Engineer: The surface our antibody Fv covers is a stretch of strands and loops, mixing hydrophobic and charged side chains, on a peptidase A2 domain-containing protein from Bacillales.

The target sequence is: MMPLYIEDGLLLTALRITHRGKTVEFSRALVDTGSTGTIVSADQAAKIGIVPEEHDVIYRISGVGGTEFVYAKTVDEVMVGSIRMKHFEVELGAMEYGVEVDAIIGLDCLLHMGAIIDLEALSLYSKKV

The starting design is: VH: EVQLVQSGAEVKKPGESLKISCKGSGYTFTHTVSGWVRQMPGKGLEWMGIIMLRNSLTRYSPSFQGQVTISADKSITTAYLQWSSLKASDTAMYYCAREDIFTEEPEEHWGQGTLVTVSS VL: DIVMTQTPLSSPVTLGQPASISCRSSQSLRRFRRTAFLYWLQQRPGQPPRLLIYEASKRASGVPDRFSGSGAGTDFTLKISRVEAEDVGVYYCMQVNILPYTFGGGTKVEIK

Predicted starting complex, target first:
């Protein structure tokens, strides 16, 4: 079970990324079933050595208030609570949307983990566990 | 008023270097991308590459990768396209384009073009 | 790279009659909230390109309502309901979803 919390009308939780033995936490990860991709702060990911490379695919995505470019990277592991997703593709962007989030947990991640979002209990867990 | 002003026409010989510029005025560039487009005489548009002014990240079309360098000087709102060694096949019109991508409607602007002629 | 295929190459049209231009992408353009990252550009003779349509169907500011875009996925269409003399030029579709951006080959609209 992973606790969810609501701030300023946003449904938030924590997401962790491990890559090449280093871990970073995104403590204000928005749970967003309306996003097709999972997006994290590029600045925070850079702290564990995740940086753009010449061959990385760059997408244009729509966000709140406009569009931005993100680059795609397959990381060793994404964690939401006790749920681990190995070799998962995330998108990395500036996260400058006028709201204070450092990640977006998108439908790709939620489907992969078999997520159950319990809004009464404010919890997220996996049907697969 | 937003304007993009490109450097003037160039007449060059094969093997010479060249750097052309595209200076923006009339707006703030916090989330601007700057791209370059080639149009050979009588031909269509070809996207060459882009620089994201926020982080200086560049991406090139495969046919231009290693053939040109795209750069920017954010302090003077100027983007550059440069060749280390021109070929006669580089004879073309070169447009710069800029876009603010953090808006719902893209604010897209085009320079007037720079004609580059490369001949013996 | 995403290949953009544009038809026809040339569209001679009687003044005041409609024109229709087709564009096909080699893969589905990425959509967030059903947004298609596809532009239509107009290039009048001797001028730089100009944005007409963004998000496949939305007219840019200052573009006459005789221009309309439609389509989703891989198939897109630009229509001019009644061609005017000022509409002469070359029209390009452009995908702006995945770098590198790519253009269609262009469609020349001319008055016959």
């Amino acid at each position: 079970m992973m606790p969810l919390y609501i701030e300023d009308g946003l449904l938030l939780t924590a997401l962790r990324i491990t890559h090449r033995g280093k871990t970073v936490e995104f403590s204000r990860a928005l749970v967003d079933t309306g996003s097709t991709g999972t997006i994290v702060s590029a600045d925070q990911a850079a702290k564990i050595g995740i940086v753009p490379e010449e061959h990385d695919v760059i997408y244009r995505i729509s966000g709140v208030g406009g569009t931005e470019f993100v680059y795609a990277k397959t990381v060793d592991e994404v964690m939401v609570g006790s749920i681990r997703m190995k070799h998962f593709e995330v998108e990395l962007g500036a996260m400058e949307y006028g709201v204070e989030v450092d990640a977006i947990i998108g439908l790709d991640c939620l489907l992969h983990m078999g997520a159950i979002i319990d809004l009464e209990a404010l919890s997220l867990y996996s049907k697969k566990v | 008023e937003v304007q993009l002003v490109q450097s003037g026409a160039e007449v060059k010989k094969p093997g010479e270097s060249l750097k052309i510029s595209c200076k923006g005025s009339g707006y703030t560039f916090t989330h601007t991308v700057s791209g370059w487009v080639r149009q050979m005489p009588g031909k269509g548009l070809e996207w060459m590459g882009i620089i994201m002014l926020r982080n200086s990240l560049t991406r090139y079309s495969p046919s231009f990768q290693g053939q040109v360098t795209i750069s920017a000087d954010k302090s003077i709102t100027t983007a550059y396209l440069q060749w280390s060694s021109l070929k006669a096949s580089d004879t073309a019109m070169y447009y710069c384009a800029r876009e603010d991508i953090f808006t719902e409607e893209p604010e897209e602007h085009w320079g007037q073009g720079t004609l580059v002629t490369v001949s013996s | 790279d995403i290949v953009m295929t544009q038809t026809p190459l040339s569209s001679p049209v009687t003044l005041g009659q409609p024109a229709s231009i087709s564009c096909r992408s080699s893969q589905s353009l990425r959509r967030f909230r059903r947004t298609a990252f596809l532009y239509w550009l107009q290039q009048r003779p001797g001028q730089p390109p100009r944005l007409l349509i963004y998000e496949a169907s939305k007219r840019a500011s200052g573009v006459p309502d005789r221009f309309s875009g439609s389509g989703a996925g891989t198939d897109f269409t630009l229509k001019i309901s009644r061609v005017e003399a000022e509409d002469v030029g070359v029209y390009y579709c452009m995908q702006v979803n995945i770098l590198p951006y790519t253009f269609g080959g262009g469609t020349k609209v001319e008055i016959k």

Analyst: All structures and binding effects here come from a structure prediction model, not from laboratory measurement. Binder residues carry VH or VL and are numbered sequentially along each chain; unprefixed residues are the target's.

At the start, VL N97 and VL L99 pair their backbones with target R60 and I58. VH E99 forms a salt bridge with R60, both chains surround F69, and VH R59 hydrogen-bonds to the backbone of E53 and D56.

Engineer: What comes of the first step, VH L57→Y with VL F32→Q and VL L99→M?

Analyst: Predicted binding is weaker. Originally VH L57 and VL L99 both rest against I58, and VL F32 lies on S35 and S62. The mutant cannot be placed reliably, so there are no new contacts to explain the loss.

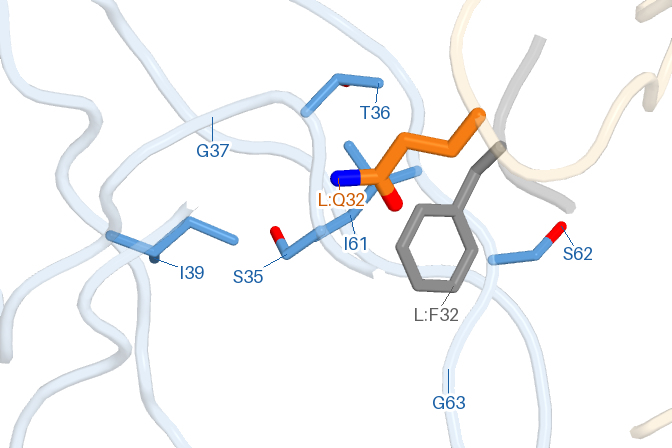
VL F32→Q is shown near target S35, I61 and S62, with the old side chain gray, the new one orange and target residues blue. Here and below, any dashes link polar atoms that lie close in one sampled model; the discussion ignores those that don't recur across predictions.

Engineer: And VH I50→M, VH R59→T and VH F102→L, on the starting design?

Analyst: These are predicted to diminish binding, again without a trustworthy pose. Threonine is probably too short to reach the backbone that VH R59 holds, and leucine removes the ring lying against E68 and E96.

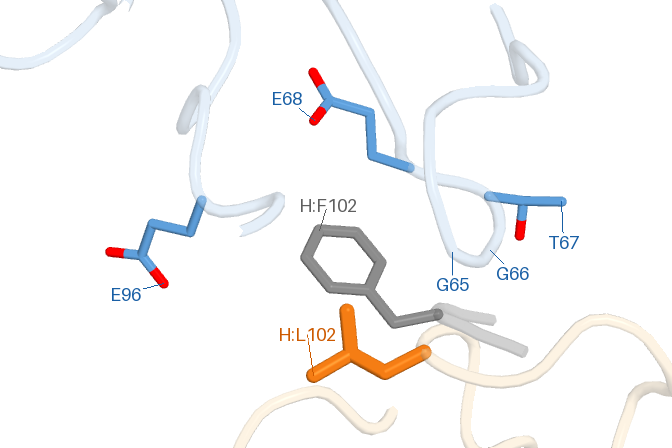
VH F102→L is shown with target T67, E68 and E96.

Engineer: How about VH F102→Y, VL F32→G and VL I98→Q?

Analyst: This is expected to be a stronger binder and becomes the best design so far. In CDR-H3, VH Y102 still lies against E68, while VL Q98 keeps the contact with Y59. VL G32 gives up S35 and S62, and its neighbor VL R31 meets Y59 and takes over the E91 salt bridge from VL R30. VH E104 gains a backbone bond to G65. Glycine may let CDR-L1 rearrange, but no mutation can be credited alone.

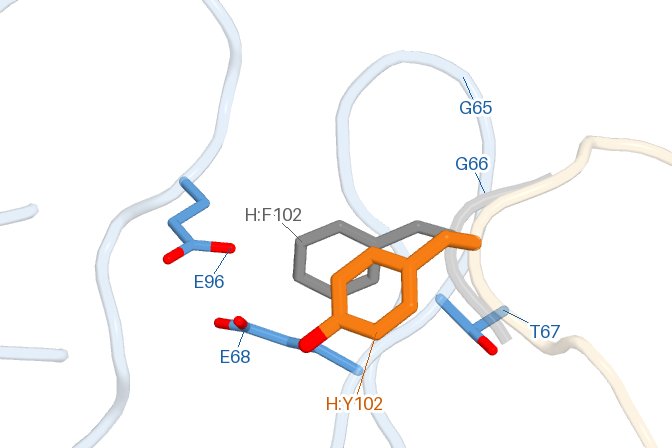
VH F102→Y is shown beside target T67, E68 and E96.

Engineer: From there, what do VH D100→Q, VH T103→V and VL N97→L do?

Analyst: They are predicted to stabilize the complex and are carried forward. Their own contacts don't explain it: VH Q100 has no lasting partner, VH V103 only grazes G65 through T67, and VL L97 bonds to the R60 backbone, all as before. Elsewhere, VH R54 gains a salt bridge to D43 and contact with A94, and the backbone pairing with T67 passes from VH I101 to VH Y102. The benefit may be indirect.

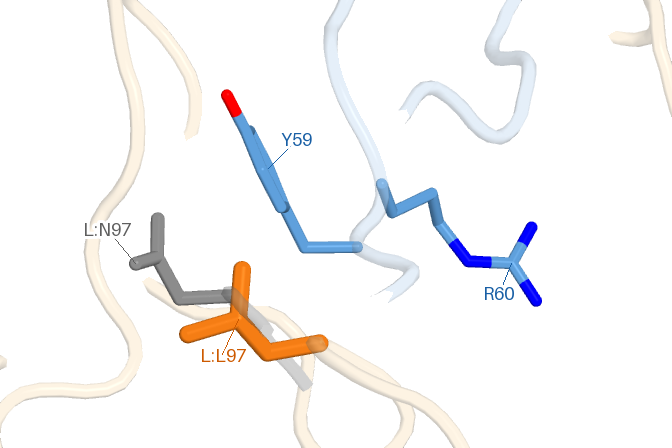
VL N97→L is shown with target Y59 and R60.

Engineer: What about VH V33→A, VH I101→L and VL F37→L?

Analyst: Predicted binding is essentially unchanged, so the set is not kept. Both new VH side chains still touch F69, while VL L37 loses T67 and most of the R60 contact. Gains such as VH I50 reaching F69 may offset losses such as the bond from VH R59 to D56.

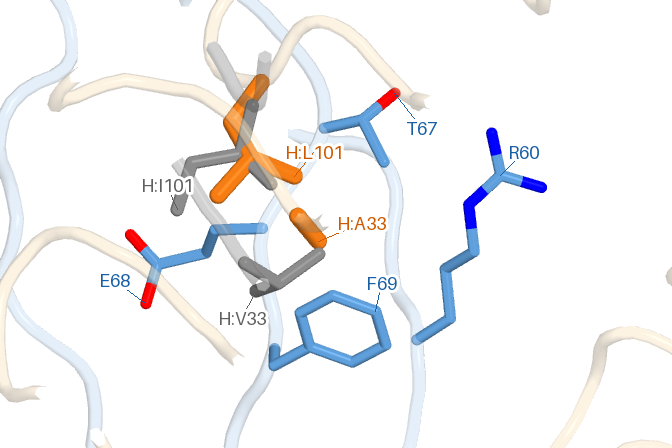
VH I101→L and VH V33→A are shown near target R60, T67 and F69.

Engineer: Suppose VH I101→L comes with VH L57→F and VL R34→G instead?

Analyst: That combination is predicted to boost binding, making it the best design so far. VH F57 in CDR-H2 covers P52 and I58 as leucine does, and an aromatic ring may suit that nonpolar patch better. VH L101 stays on F69, VL G34 lets go of S62, and VH Y102 gains a hydrogen bond to the E96 backbone. The individual contributions remain unresolved.

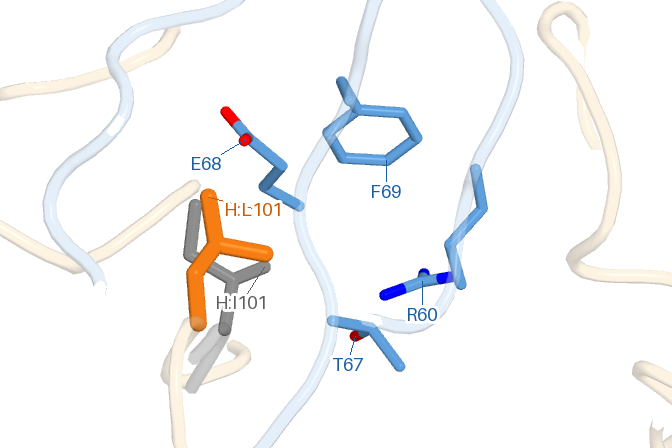
VH I101→L is shown with target R60, E68 and F69.

Engineer: With those in place, how do VH R59→Y, VL Q98→Y and VL L99→Q fare?

Analyst: The step is computed to be unfavorable. VH Y59 still touches I58 but lacks arginine's hydrogen bonds to the backbone of E53, E54 and D56. VL Q99 keeps its backbone pairing yet loses F69, plausibly because an amide suits that ring less well than leucine. VL Y98 retains V57 and Y59.

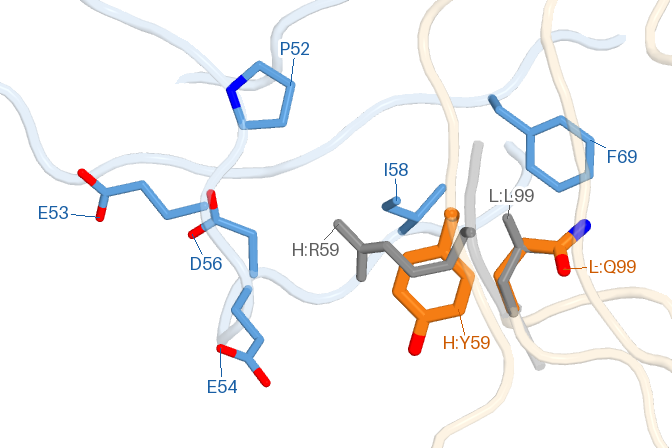
VH R59→Y and VL L99→Q are shown among target E53, E54, D56, I58 and F69.

Engineer: What is the effect of VH Y102→G, VL V96→T and VL L99→Y?

Analyst: Predicted binding is far weaker than for the best design so far, and the pose is uncertain. Glycine removes a ring that lies against E68, E96 and Y97, and VL Y99 may crowd I58 and F69, though both explanations are inferences.

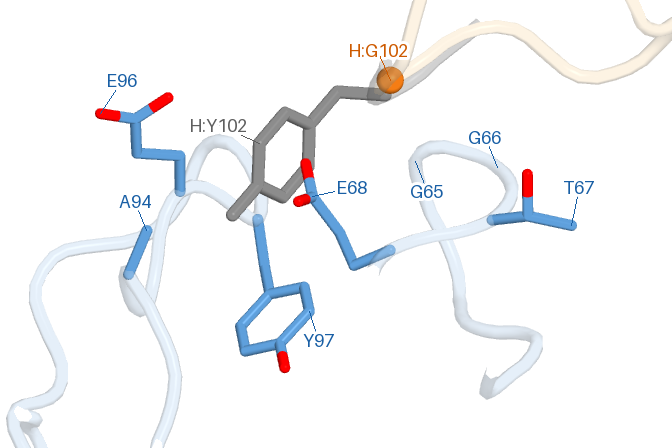
VH Y102→G is shown near target E68, E96 and Y97.

Engineer: And VH V33→L, VH V103→N and VL L99→V?

Analyst: They are predicted to destabilize the complex. VH L33 keeps F69, but VH N103 loses the backbone bond that valine now makes to G65. The shorter VL V99 still pairs with the I58 backbone without nestling against that residue, and VH Y102 loses its bond to E96. Several small losses may add up.

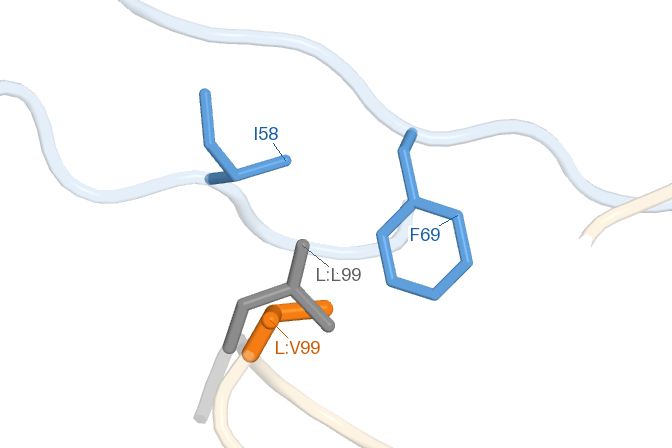
VL L99→V is shown with target I58 and F69.

Engineer: What if VH Y102→G is combined with VL R31→Y and VL F37→L?

Analyst: That is expected to be a much weaker binder. VH G102 keeps the backbone bond to T67 but loses E68, E96 and Y97. VL Y31 trades the E91 salt bridge for a hydrogen bond, and VL L37 only brushes R60. The salt bridge from VH R54 to E96 also goes. Backbone pairing alone seems unable to make up for these side chains.

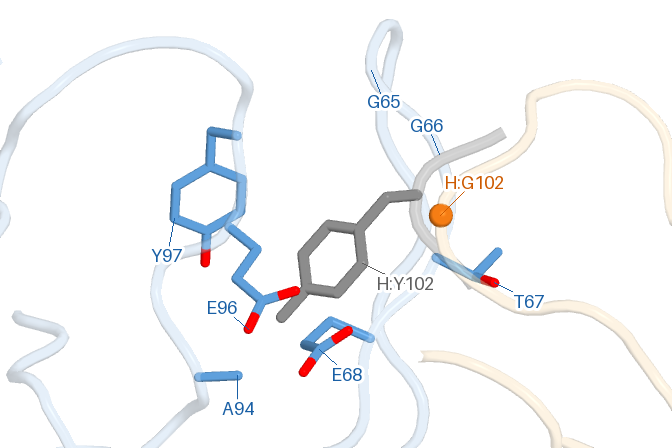
VH Y102→G is shown beside target T67, E68, E96 and Y97.

Engineer: How does the model treat VH L101→F, VH Y102→R and VL F37→K?

Analyst: Predicted binding is weaker, and the binder shifts on the target. VH F101 sits at S62 rather than F69, while VH R102 and VL K37 find no stable partners. The larger ring may not fit the old site, and lysine may be repelled by target R60.

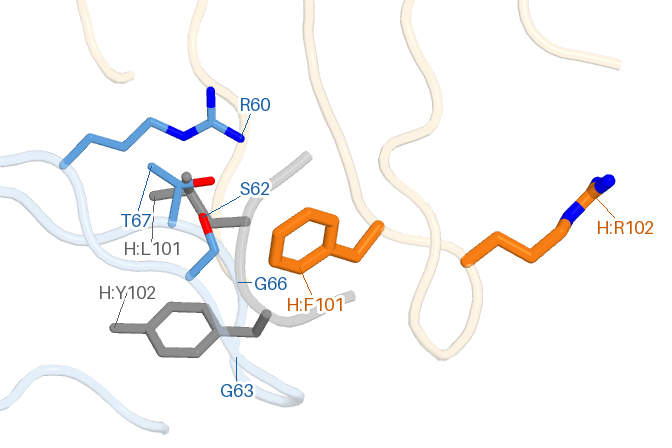
VH Y102→R and VH L101→F are shown near target R60, S62 and T67, with the old binder laid onto the new pose.

Engineer: What happens with VH I50→V, VH R54→W and VH R59→K?

Analyst: These CDR-H2 mutations are predicted to diminish binding. VH V50 falls short of F69. VH W54 keeps A94 but, being neutral, cannot form the salt bridges to D43 and E96. VH K59 still bonds to E54 and D56 yet loses E53 and I58, suggesting that lysine only partly replaces arginine's broad hydrogen-bonding group.

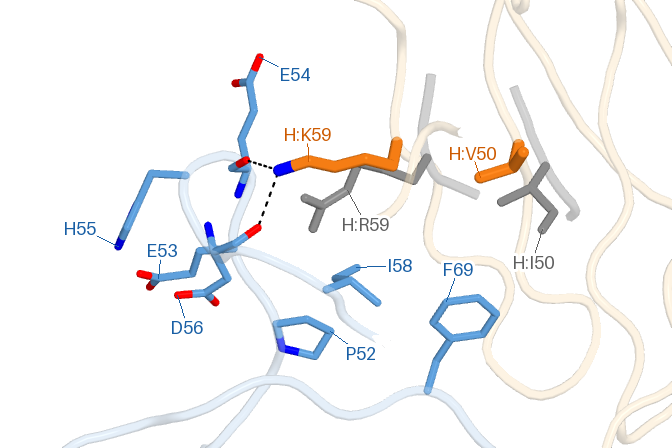
VH R59→K and VH I50→V are shown with target E53, E54, D56, I58 and F69.

Engineer: And VH M52→I, VH V103→T and VH E104→P?

Analyst: This set is computed to be unfavorable. VH I52 scarcely reaches F69, which methionine rests against. VH T103 loses the backbone bond to G65, and VH P104 also leaves that residue. Proline's rigidity may bend the loop away, although its effect is not isolated.

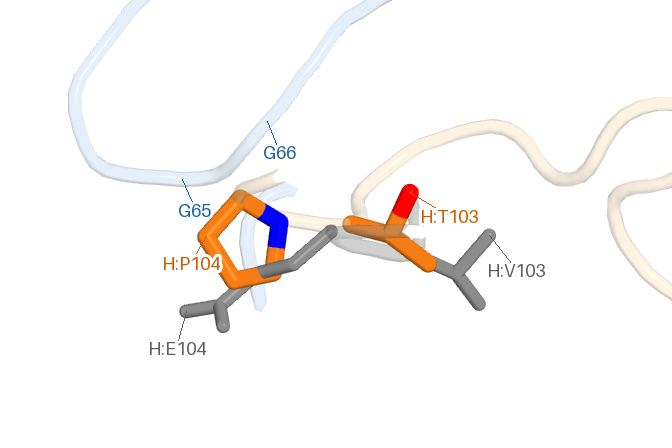
VH V103→T and VH E104→P are shown beside target G65 and G66.

Engineer: Where do VH T30→I, VH R59→G and VH Y102→R lead?

Analyst: They are predicted to destabilize the complex severely. VH I30 stays at the fringe near E96, but VH G59 gives up E53, E54, D56 and I58. VH R102 keeps its bonds to the T67 and E96 backbones while losing E68, so a positive charge does not automatically suit an acidic patch.

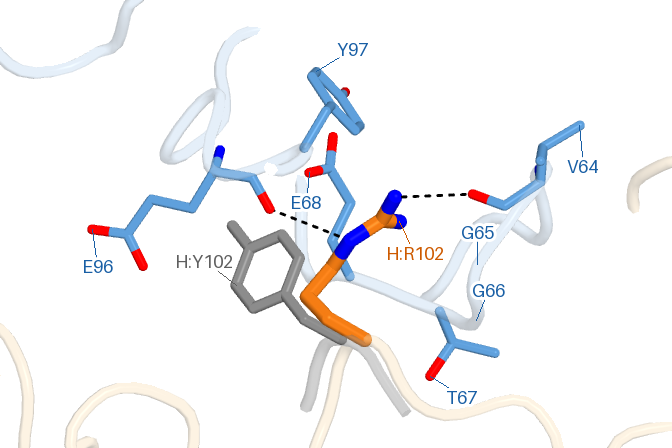
VH Y102→R is shown with target T67, E68, E96 and Y97.

Engineer: What about VH Y102→R alongside VL F37→G and VL Y101→L?

Analyst: Predicted binding is far weaker, with no dependable placement. Each mutation removes an aromatic side chain from the interface: VL F37 leans on R60, VL Y101 hydrogen-bonds to R60 and touches F69, and VH Y102 spans E68 to Y97. Any of these losses could contribute.

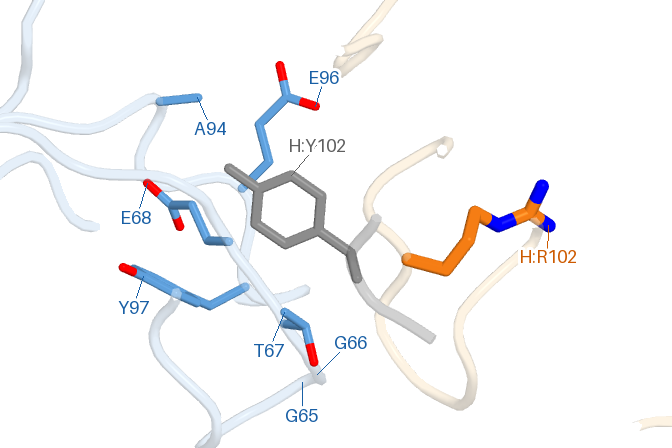
VH Y102→R is shown near target E68, A94, E96 and Y97.

Engineer: And VH R59→H, VH Y102→H and VL Y101→Q?

Analyst: These are predicted to diminish binding greatly. VH H102 preserves tyrosine's hydrogen bonds but not its close fit against E68 and Y97. VH H59 keeps only I58, and VL Q101 still bonds to R60 but leaves F69. Retaining some polar contacts is apparently not enough.

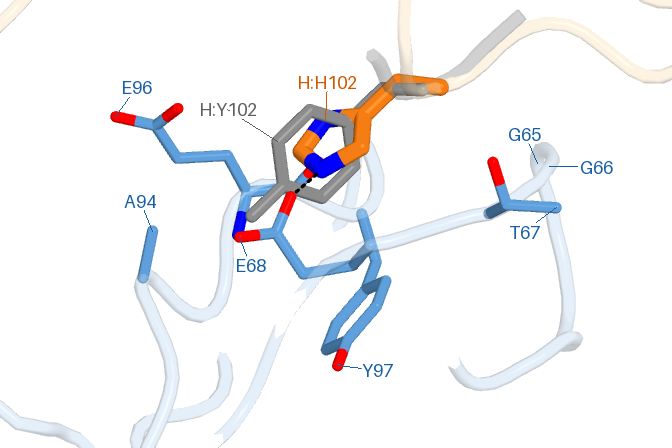
VH Y102→H is shown with target T67, E68, E96 and Y97.

Engineer: Which design is best overall?

Analyst: The one from the sixth step, carrying VH L57→F, VH D100→Q, VH I101→L, VH F102→Y, VH T103→V, VL F32→G, VL R34→G, VL N97→L and VL I98→Q. It is expected to be a far stronger binder than the start, with moderate confidence in its predicted interface.

Its sequence is: VH: EVQLVQSGAEVKKPGESLKISCKGSGYTFTHTVSGWVRQMPGKGLEWMGIIMLRNSFTRYSPSFQGQVTISADKSITTAYLQWSSLKASDTAMYYCAREQLYVEEPEEHWGQGTLVTVSS VL: DIVMTQTPLSSPVTLGQPASISCRSSQSLRRGRGTAFLYWLQQRPGQPPRLLIYEASKRASGVPDRFSGSGAGTDFTLKISRVEAEDVGVYYCMQVLQLPYTFGGGTKVEIK

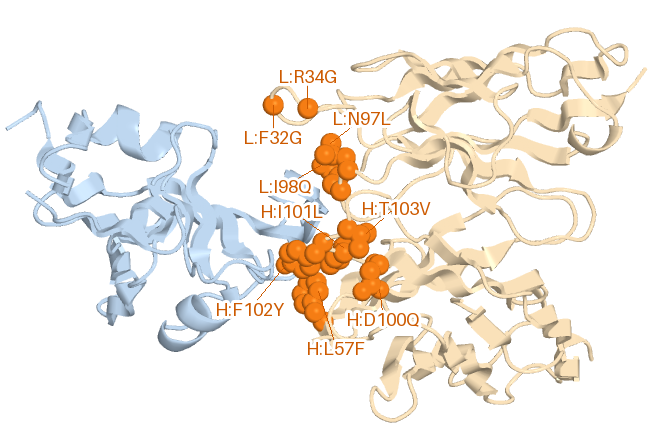
The whole final complex is shown with the target pale blue, the binder pale orange and side chains that differ from the start as orange spheres.

Engineer: So what does this target want from a binder?

Analyst: The predictions favor backbone pairing, by CDR-L3 with I58 and R60 and by CDR-H3 with G65 and T67. Around F69 they favor fitted hydrophobic side chains: VH V33, VH I50, VH M52, VH L101 and VL L99. Target R60 is served by acidic VH E99 and aromatic VL F37 and VL Y101. Arginine suits VH position 59 for the loop backbone at E53 to D56, VH position 54 for D43 and E96, and VL position 31 for E91. Tyrosine at VH position 102 offers both a ring and hydrogen bonding to E68 and E96.

Because the mutations come in groups, single-position lessons are inferences. Still, every step that replaces VH R59, VH Y102, VL L99 or VL Y101 is predicted to weaken binding. The predictions favor keeping those residues and avoiding changes that strip salt bridges, uncover F69 or pull CDR-H3 away from G65.